# Reading nanobody mutations against a YdhG-like protein

The starting design is a 124-residue nanobody directed at a YdhG-like domain-containing protein from an unclassified Arcobacter. All structures and binding effects here are computed predictions, not experimental findings.

Target sequence: MQYDIDINGPYKELFLYVRELLISFEDMSEKRTSHITSFHCEGSGICYIKTHDTGLTIAMFKGAYLKDEHTLFSGLGKTIRHMYMANKKDIKKDILLEYFQNAIVYNIEKEEKKLMAKLYKKNKVSY

Starting nanobody: QVQLVESGGGLVQAGGSLRLSCAASRRGYYLYVMAWFRQAPGKEREFVAKIEKFTGSTTYGDSVKGRFTISRDNAEYLVYLQMDSLKPEDTAVYYCAADYYKPKGVDESDFSYWGQGTQVTVSS

A model of the two together, with the target as the first chain:
Amino acid sequence: MQYDIDINGPYKELFLYVRELLISFEDMSEKRTSHITSFHCEGSGICYIKTHDTGLTIAMFKGAYLKDEHTLFSGLGKTIRHMYMANKKDIKKDILLEYFQNAIVYNIEKEEKKLMAKLYKKNKVSY
Amino acid sequence: QVQLVESGGGLVQAGGSLRLSCAASRRGYYLYVMAWFRQAPGKEREFVAKIEKFTGSTTYGDSVKGRFTISRDNAEYLVYLQMDSLKPEDTAVYYCAADYYKPKGVDESDFSYWGQGTQVTVSS
Repeated sequence: MQYDIDINGPYKELFLYVRELLISFEDMSEKRTSHITSFHCEGSGICYIKTHDTGLTIAMFKGAYLKDEHTLFSGLGKTIRHMYMANKKDIKKDILLEYFQNAIVYNIEKEEKKLMAKLYKKNKVSY
Repeated sequence: QVQLVESGGGLVQAGGSLRLSCAASRRGYYLYVMAWFRQAPGKEREFVAKIEKFTGSTTYGDSVKGRFTISRDNAEYLVYLQMDSLKPEDTAVYYCAADYYKPKGVDESDFSYWGQGTQVTVSS
């Protein structure tokens, strides 16, 4: 598993630090594969984390739809945006928590929109 | 959906104190900001105070600075407004407000969720 590589490499303390921030959220779930360690909440993916030769990548699955108030996102994908850290000081703890929570709220609001659309259709209410 | 319920309103003499509470439903855990607004008869709804989840940062309306204190209990999904040195001009319906996102300002339109309000009456 990629997790075993990450916790035995030179950035294990940074990996475990960010992992602890993620699992501190209520109902956050962790999935481990041969390629990534991913985190899911409110019915959908939040991010994955992975170490490299030079640090830790945090890949936000829905990053293109999230506000990047602190200019931390990089990447050219349709939806995924990346944050990079070489040490704990690169991004303040409160800013990491804000970014993770914004991703969870995105999932919450998406599910609420689906429910409201369902109730509207059932009740035949015009806008 | 987040539900907000205010309590603690009532009648108080000028110079007195009162503490308002706002309870958020279970989704209140994810609220970024919680706030108090007030509306006196015949006036527009006025910003009173706000508090942010992660920083604990507070902002106050000019008319209440130094007299009112906002605080938050994240574990219980509660926000409080401690109102000291109350004046008859503080008489209003007080509303709890909240949002999942950082508000751009302190206007009514910057907050998505609202309580039903609690009456505060300050007698002279």

Residues are numbered sequentially along each chain, without an antibody numbering scheme.

The nanobody sits along a target helix and neighboring loops. In CDR1, R27 forms a salt bridge with target E42 and touches I108, while Y29 and Y32 rest on target E26 and E98, respectively. Binder Y30 lies against target Q101, I104 and I108, its backbone hydrogen-bonding to Q101.

In CDR2, K53 also hydrogen-bonds to target Q101, and F54 covers target L97, E98 and Q101. In CDR3, Y100 and Y101 meet target V105, Y101 hydrogen-bonds to target E109, and K102 pairs with target E69.

## Variant 1

What does F54→S do in CDR2?

Result: It is predicted to weaken binding greatly. Serine cannot replace the ring's broad contact with target L97, E98 and Q101, which may be why no reliable pose emerges.

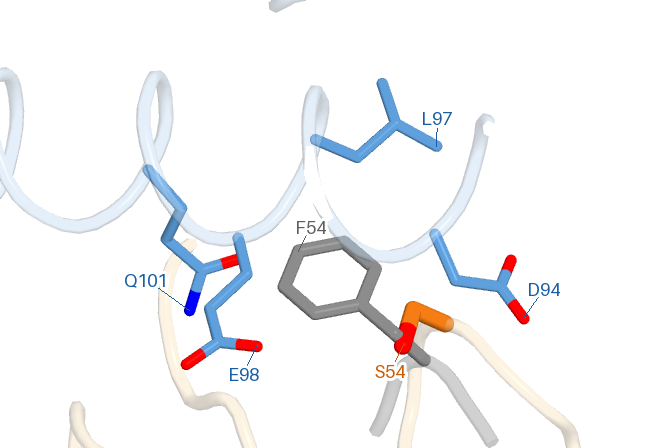
F54→S near target D94, L97, E98 and Q101, with the old side chain gray, the new one orange and target residues blue. Dashes in these pictures mark polar contacts in a single prediction; the text goes by what most predictions agree on, which may be fewer bonds.

## Variant 2

How does Y30→H/K53→R/F54→L compare with the starting design?

Result: It is a poorer predicted binder. All three original residues touch target Q101, but the new pose is uncertain and no single mutation can be blamed.

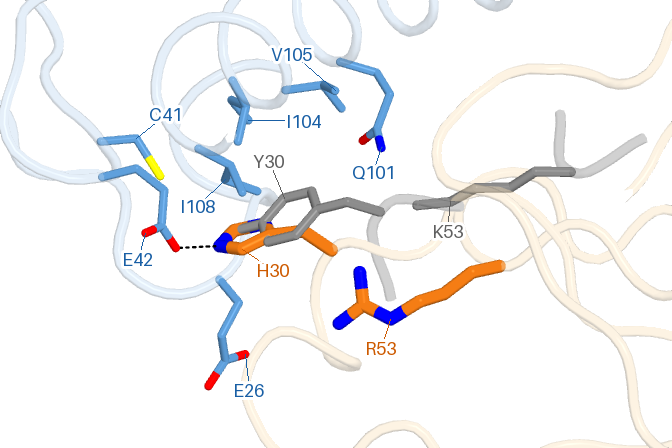
Y30→H and K53→R with target residues including E42, Q101, I104 and I108.

## Variant 3

What happens with F54→L alone?

Result: The calculation strongly disfavors it, and gives no dependable pose. Leucine is hydrophobic but lacks a flat ring, so the patch around target L97 seems to need shape as well as hydrophobicity. Why variant 2 suffers less is unexplained.

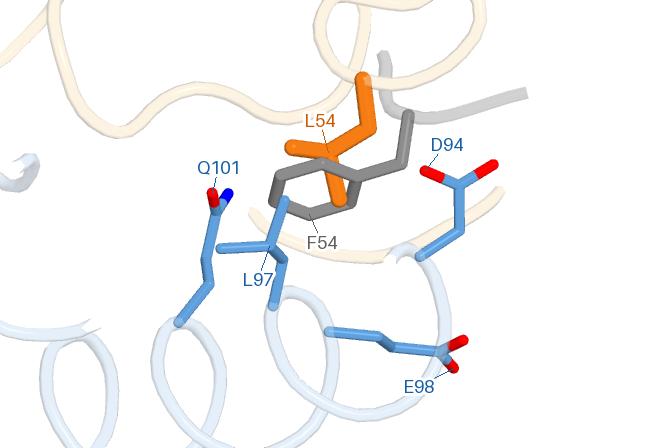
F54→L beside target D94, L97, E98 and Q101.

## Variant 4

What is the effect of Y29→Q in CDR1?

Result: It is predicted to be harmless, without being helpful, and is not kept. Tyrosine rests on target E26, whereas glutamine only grazes E26, D27 and Q101. Small gains and losses elsewhere may cancel out.

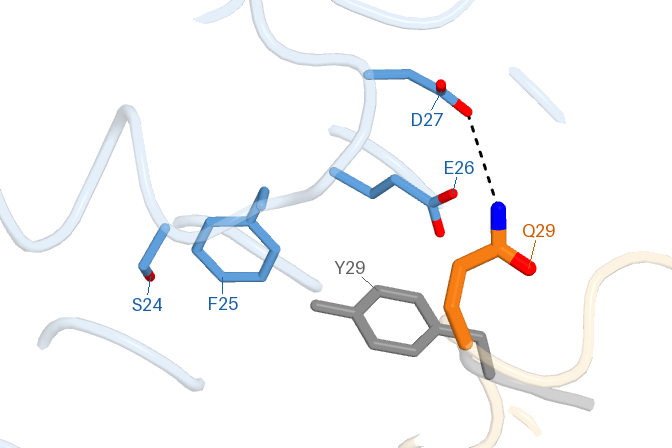
Y29→Q beside target S24, F25, E26 and D27.

## Variant 5

How does F54→R fare?

Result: It scores far below the starting design, with no convincing pose. Arginine could in principle pair with target E98, but a flexible, charged chain is probably a poor cover for L97.

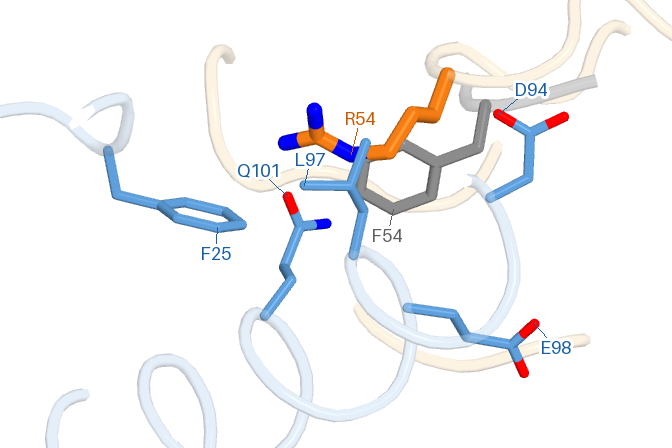
F54→R, overlaid on the earlier pose, near target F25, D94, L97, E98 and Q101.

## Variant 6

What follows from Y29→F?

Result: It is predicted to be very harmful, and the pose becomes uncertain. Only a hydroxyl is removed. Since glutamine is tolerated, polarity may matter more than a ring beside acidic target E26.

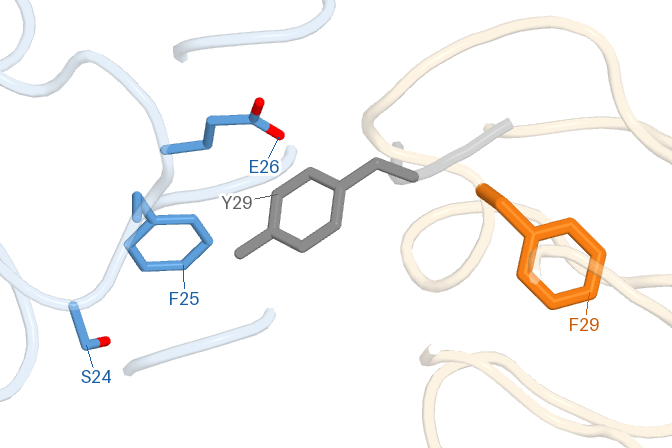
Y29→F, overlaid on the earlier pose, near target S24, F25 and E26.

## Variant 7

And what of Y29→L?

Result: The calculation disfavors it, though less than phenylalanine. No trustworthy pose is available, but the outcome fits the idea that the loop around target E26 prefers a polar neighbor.

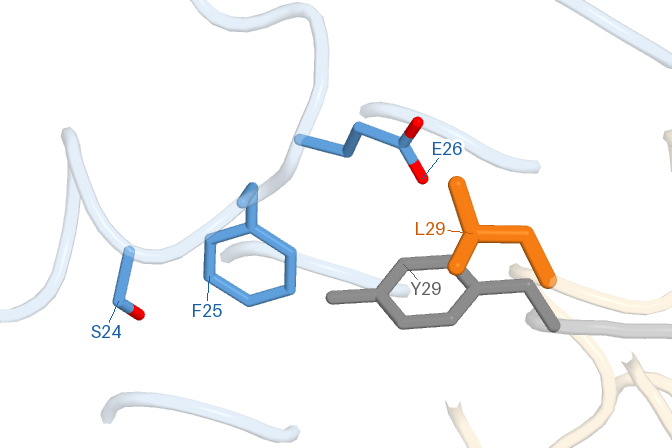
Y29→L beside target S24, F25 and E26.

## Variant 8

What does Y100→R do in CDR3?

Result: It is predicted to strengthen binding and becomes the best design so far. Arginine keeps tyrosine's contact with target V105 and adds salt bridges to E109 and E112. Its hydrocarbon stem and positive tip appear to suit a helix face that turns from hydrophobic to acidic.

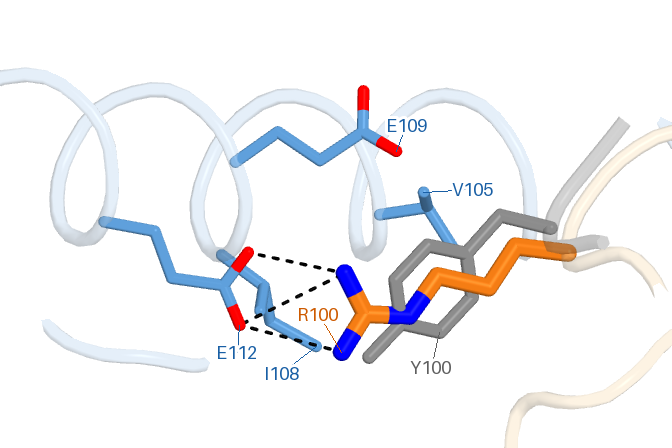
Y100→R beside target V105, I108, E109 and E112.

## Variant 9

How does L31→F/M34→R/R100→Y compare with variant 8?

Result: It is a poorer predicted binder. Binder position 31 still just brushes target Q101, and position 34 makes no lasting contact. Restoring tyrosine removes the salt bridges to target E109 and E112, a plausible cost given variant 8, though the other mutations may contribute.

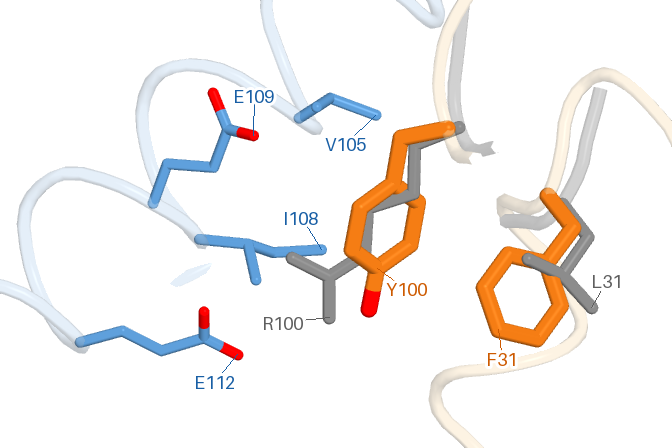
R100→Y and L31→F with target V105, I108, E109 and E112.

## Variant 10

What happens with Y30→G in CDR1?

Result: It is predicted to weaken binding. The backbone hydrogen bond to target Q101 survives, but the ring's packing against Q101, I104 and I108 disappears. Binder K53 also loses its hydrogen bond to Q101, suggesting that the ring helps seat neighboring residues.

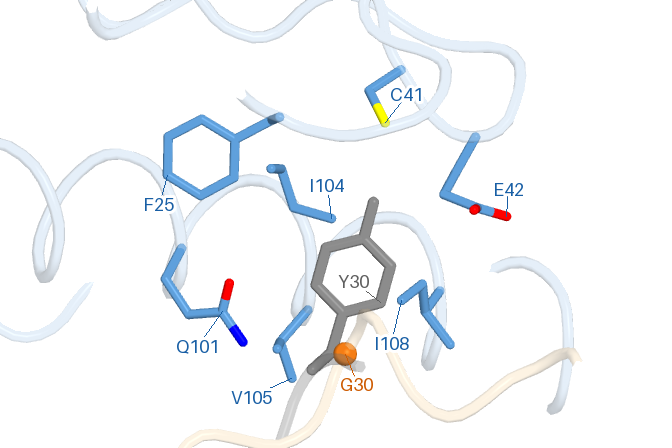
Y30→G with target residues including F25, Q101, I104 and I108.

## Variant 11

How does R27→V/Y32→L/T55→I fare?

Result: It scores far below the best design so far. In that design, binder R27 has no persistent contact, Y32 rests on target E98, and T55 touches target D94. With no reliable new pose, the loss cannot be traced to one mutation.

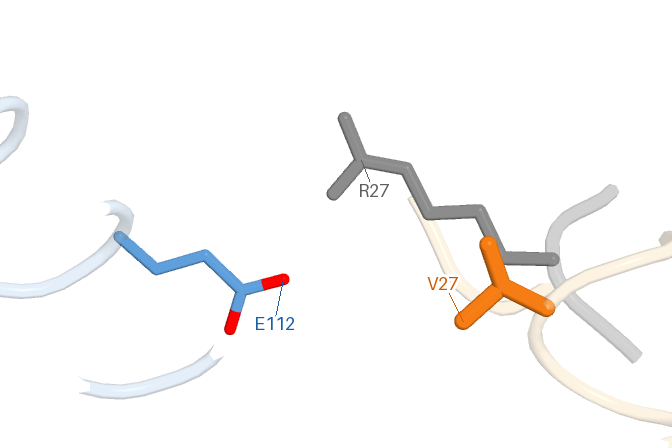
R27→V, overlaid on the earlier pose, near target E112.

## Variant 12

What is the effect of K104→W in CDR3?

Result: It is predicted to be harmful. The binder's lysine sits near the like charge of target K67, which tryptophan only skims. Removing that repulsion might be expected to help, so the contacts do not explain the outcome.

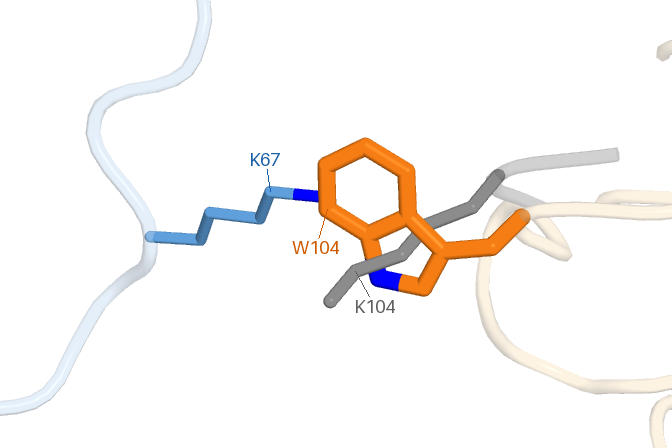
K104→W beside target K67.

## Variant 13

What follows from F54→T?

Result: The calculation strongly disfavors it. Threonine still reaches target F25, L97 and Q101 but loses phenylalanine's contacts with D94 and E98, and binder K53 stops hydrogen-bonding to Q101. As with the other replacements here, the broad ring seems to be what is missing.

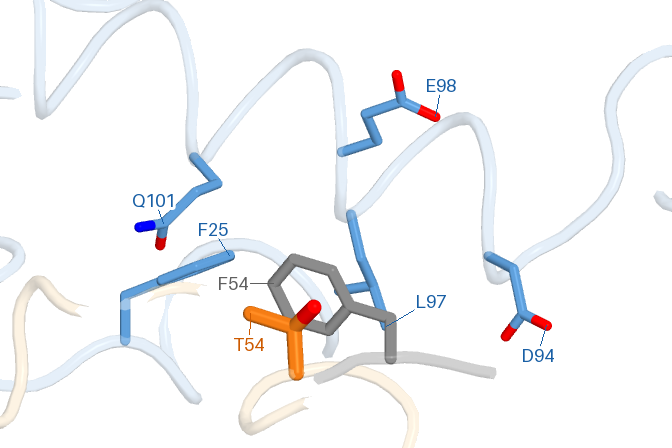
F54→T beside target F25, D94, L97, E98 and Q101.

## Variant 14

How does R26→H/Y29→R/Y101→W compare with variant 8?

Result: It is a better predicted binder, and all three mutations are carried forward. Binder H26 hydrogen-bonds to target E26, where arginine had no stable contact. Binder R29 trades tyrosine's contacts with E26 for salt bridges to target D27 and E42, consistent with a polar preference there.

Binder W101 keeps the packing on target N102, V105 and E109 and the hydrogen bond to E109, and its larger ring also reaches Y106. Elsewhere, binder Y32 gains a hydrogen bond to target E98, while R100 loses its salt bridge to E109 in this model. No mutation can take individual credit.

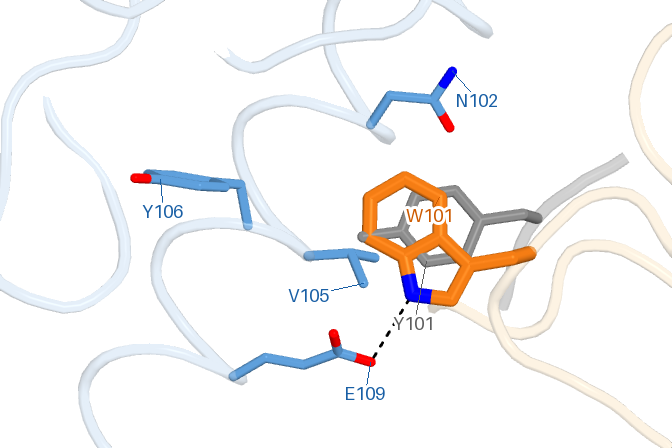
Y101→W beside target N102, V105, Y106 and E109.

## Variant 15

What does Y32→R do in CDR1?

Result: It is predicted to weaken binding relative to variant 14. Arginine replaces tyrosine's hydrogen bond to target E98 with a salt bridge, but binder W101 loses contact with target Y106. The charge pair may not make up for the rigid ring.

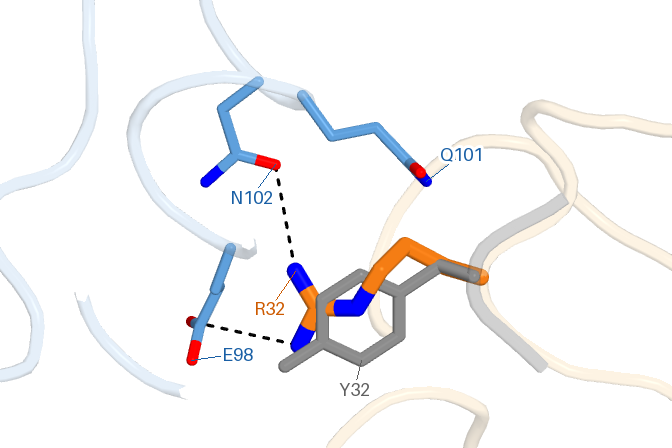
Y32→R beside target E98, Q101 and N102.

## Variant 16

What happens with T55→I alone in CDR2?

Result: It is favored by the calculation and becomes the best design so far. Threonine has no consistent contact in variant 14, and isoleucine only lightly touches target H70, D94 and I95, which explains little of the gain. Variant 11's loss may therefore come from its other mutations, although the background differs.

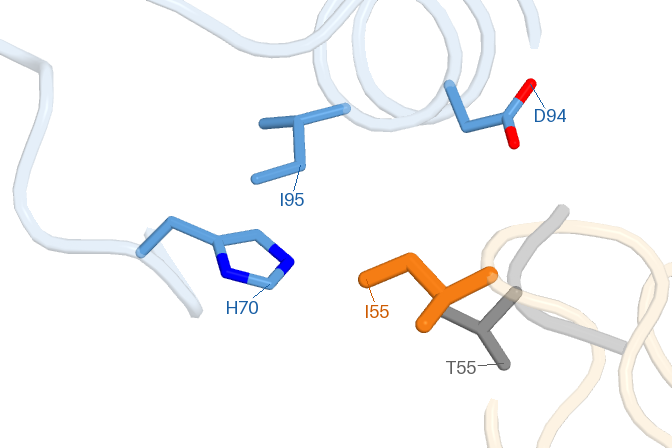
T55→I beside target H70, D94 and I95.

## Variant 17

How does R100→G fare?

Result: It is a much poorer predicted binder. In the best design so far, arginine lies against target V105 and pairs with both E109 and E112. Glycine hardly reaches V105, so it probably pays for losing both packing and charge.

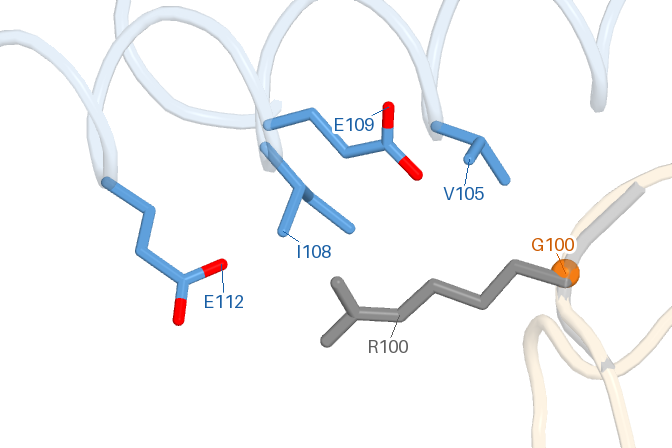
R100→G beside target V105, I108, E109 and E112.

## What this target wants

The best design overall is variant 16, carrying R26→H/Y29→R/T55→I/Y100→R/Y101→W. It is a far better predicted binder than the start, and its interface is modelled with confidence.

Final nanobody: QVQLVESGGGLVQAGGSLRLSCAASHRGRYLYVMAWFRQAPGKEREFVAKIEKFIGSTTYGDSVKGRFTISRDNAEYLVYLQMDSLKPEDTAVYYCAADRWKPKGVDESDFSYWGQGTQVTVSS

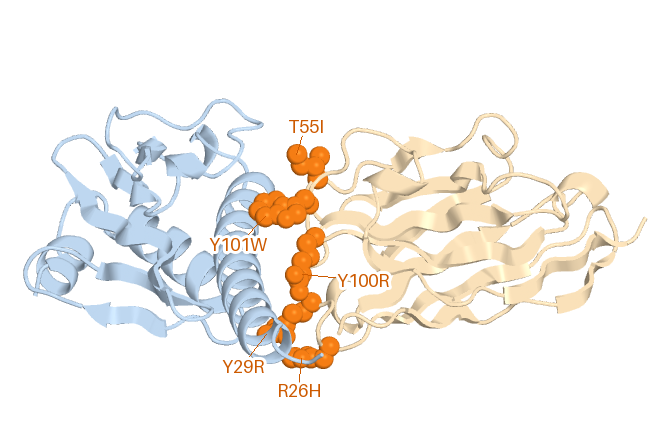
The final complex, with the target pale blue, the binder pale orange and side chains that differ from the start as orange spheres.

The predictions favor aromatic rings along the target helix: binder F54 over L97, E98 and Q101, Y30 against Q101, I104 and I108, and Y32 on E98. Binder K53 adds a hydrogen bond to Q101.

Toward the acidic edges, they favor positive or polar side chains, most clearly binder R100 facing target E109 and E112. Binder H26 and R29 by the acidic loops and W101 on the helix are favored as a group, and isoleucine is preferred to threonine at binder position 55.

The calculations argue against replacing binder F54, stripping the side chain from position 30 or 100, or putting a purely hydrophobic residue at 29. They also disfavor Y32→R and K104→W, so adding a salt bridge or removing a repulsion does not guarantee a better predicted binder.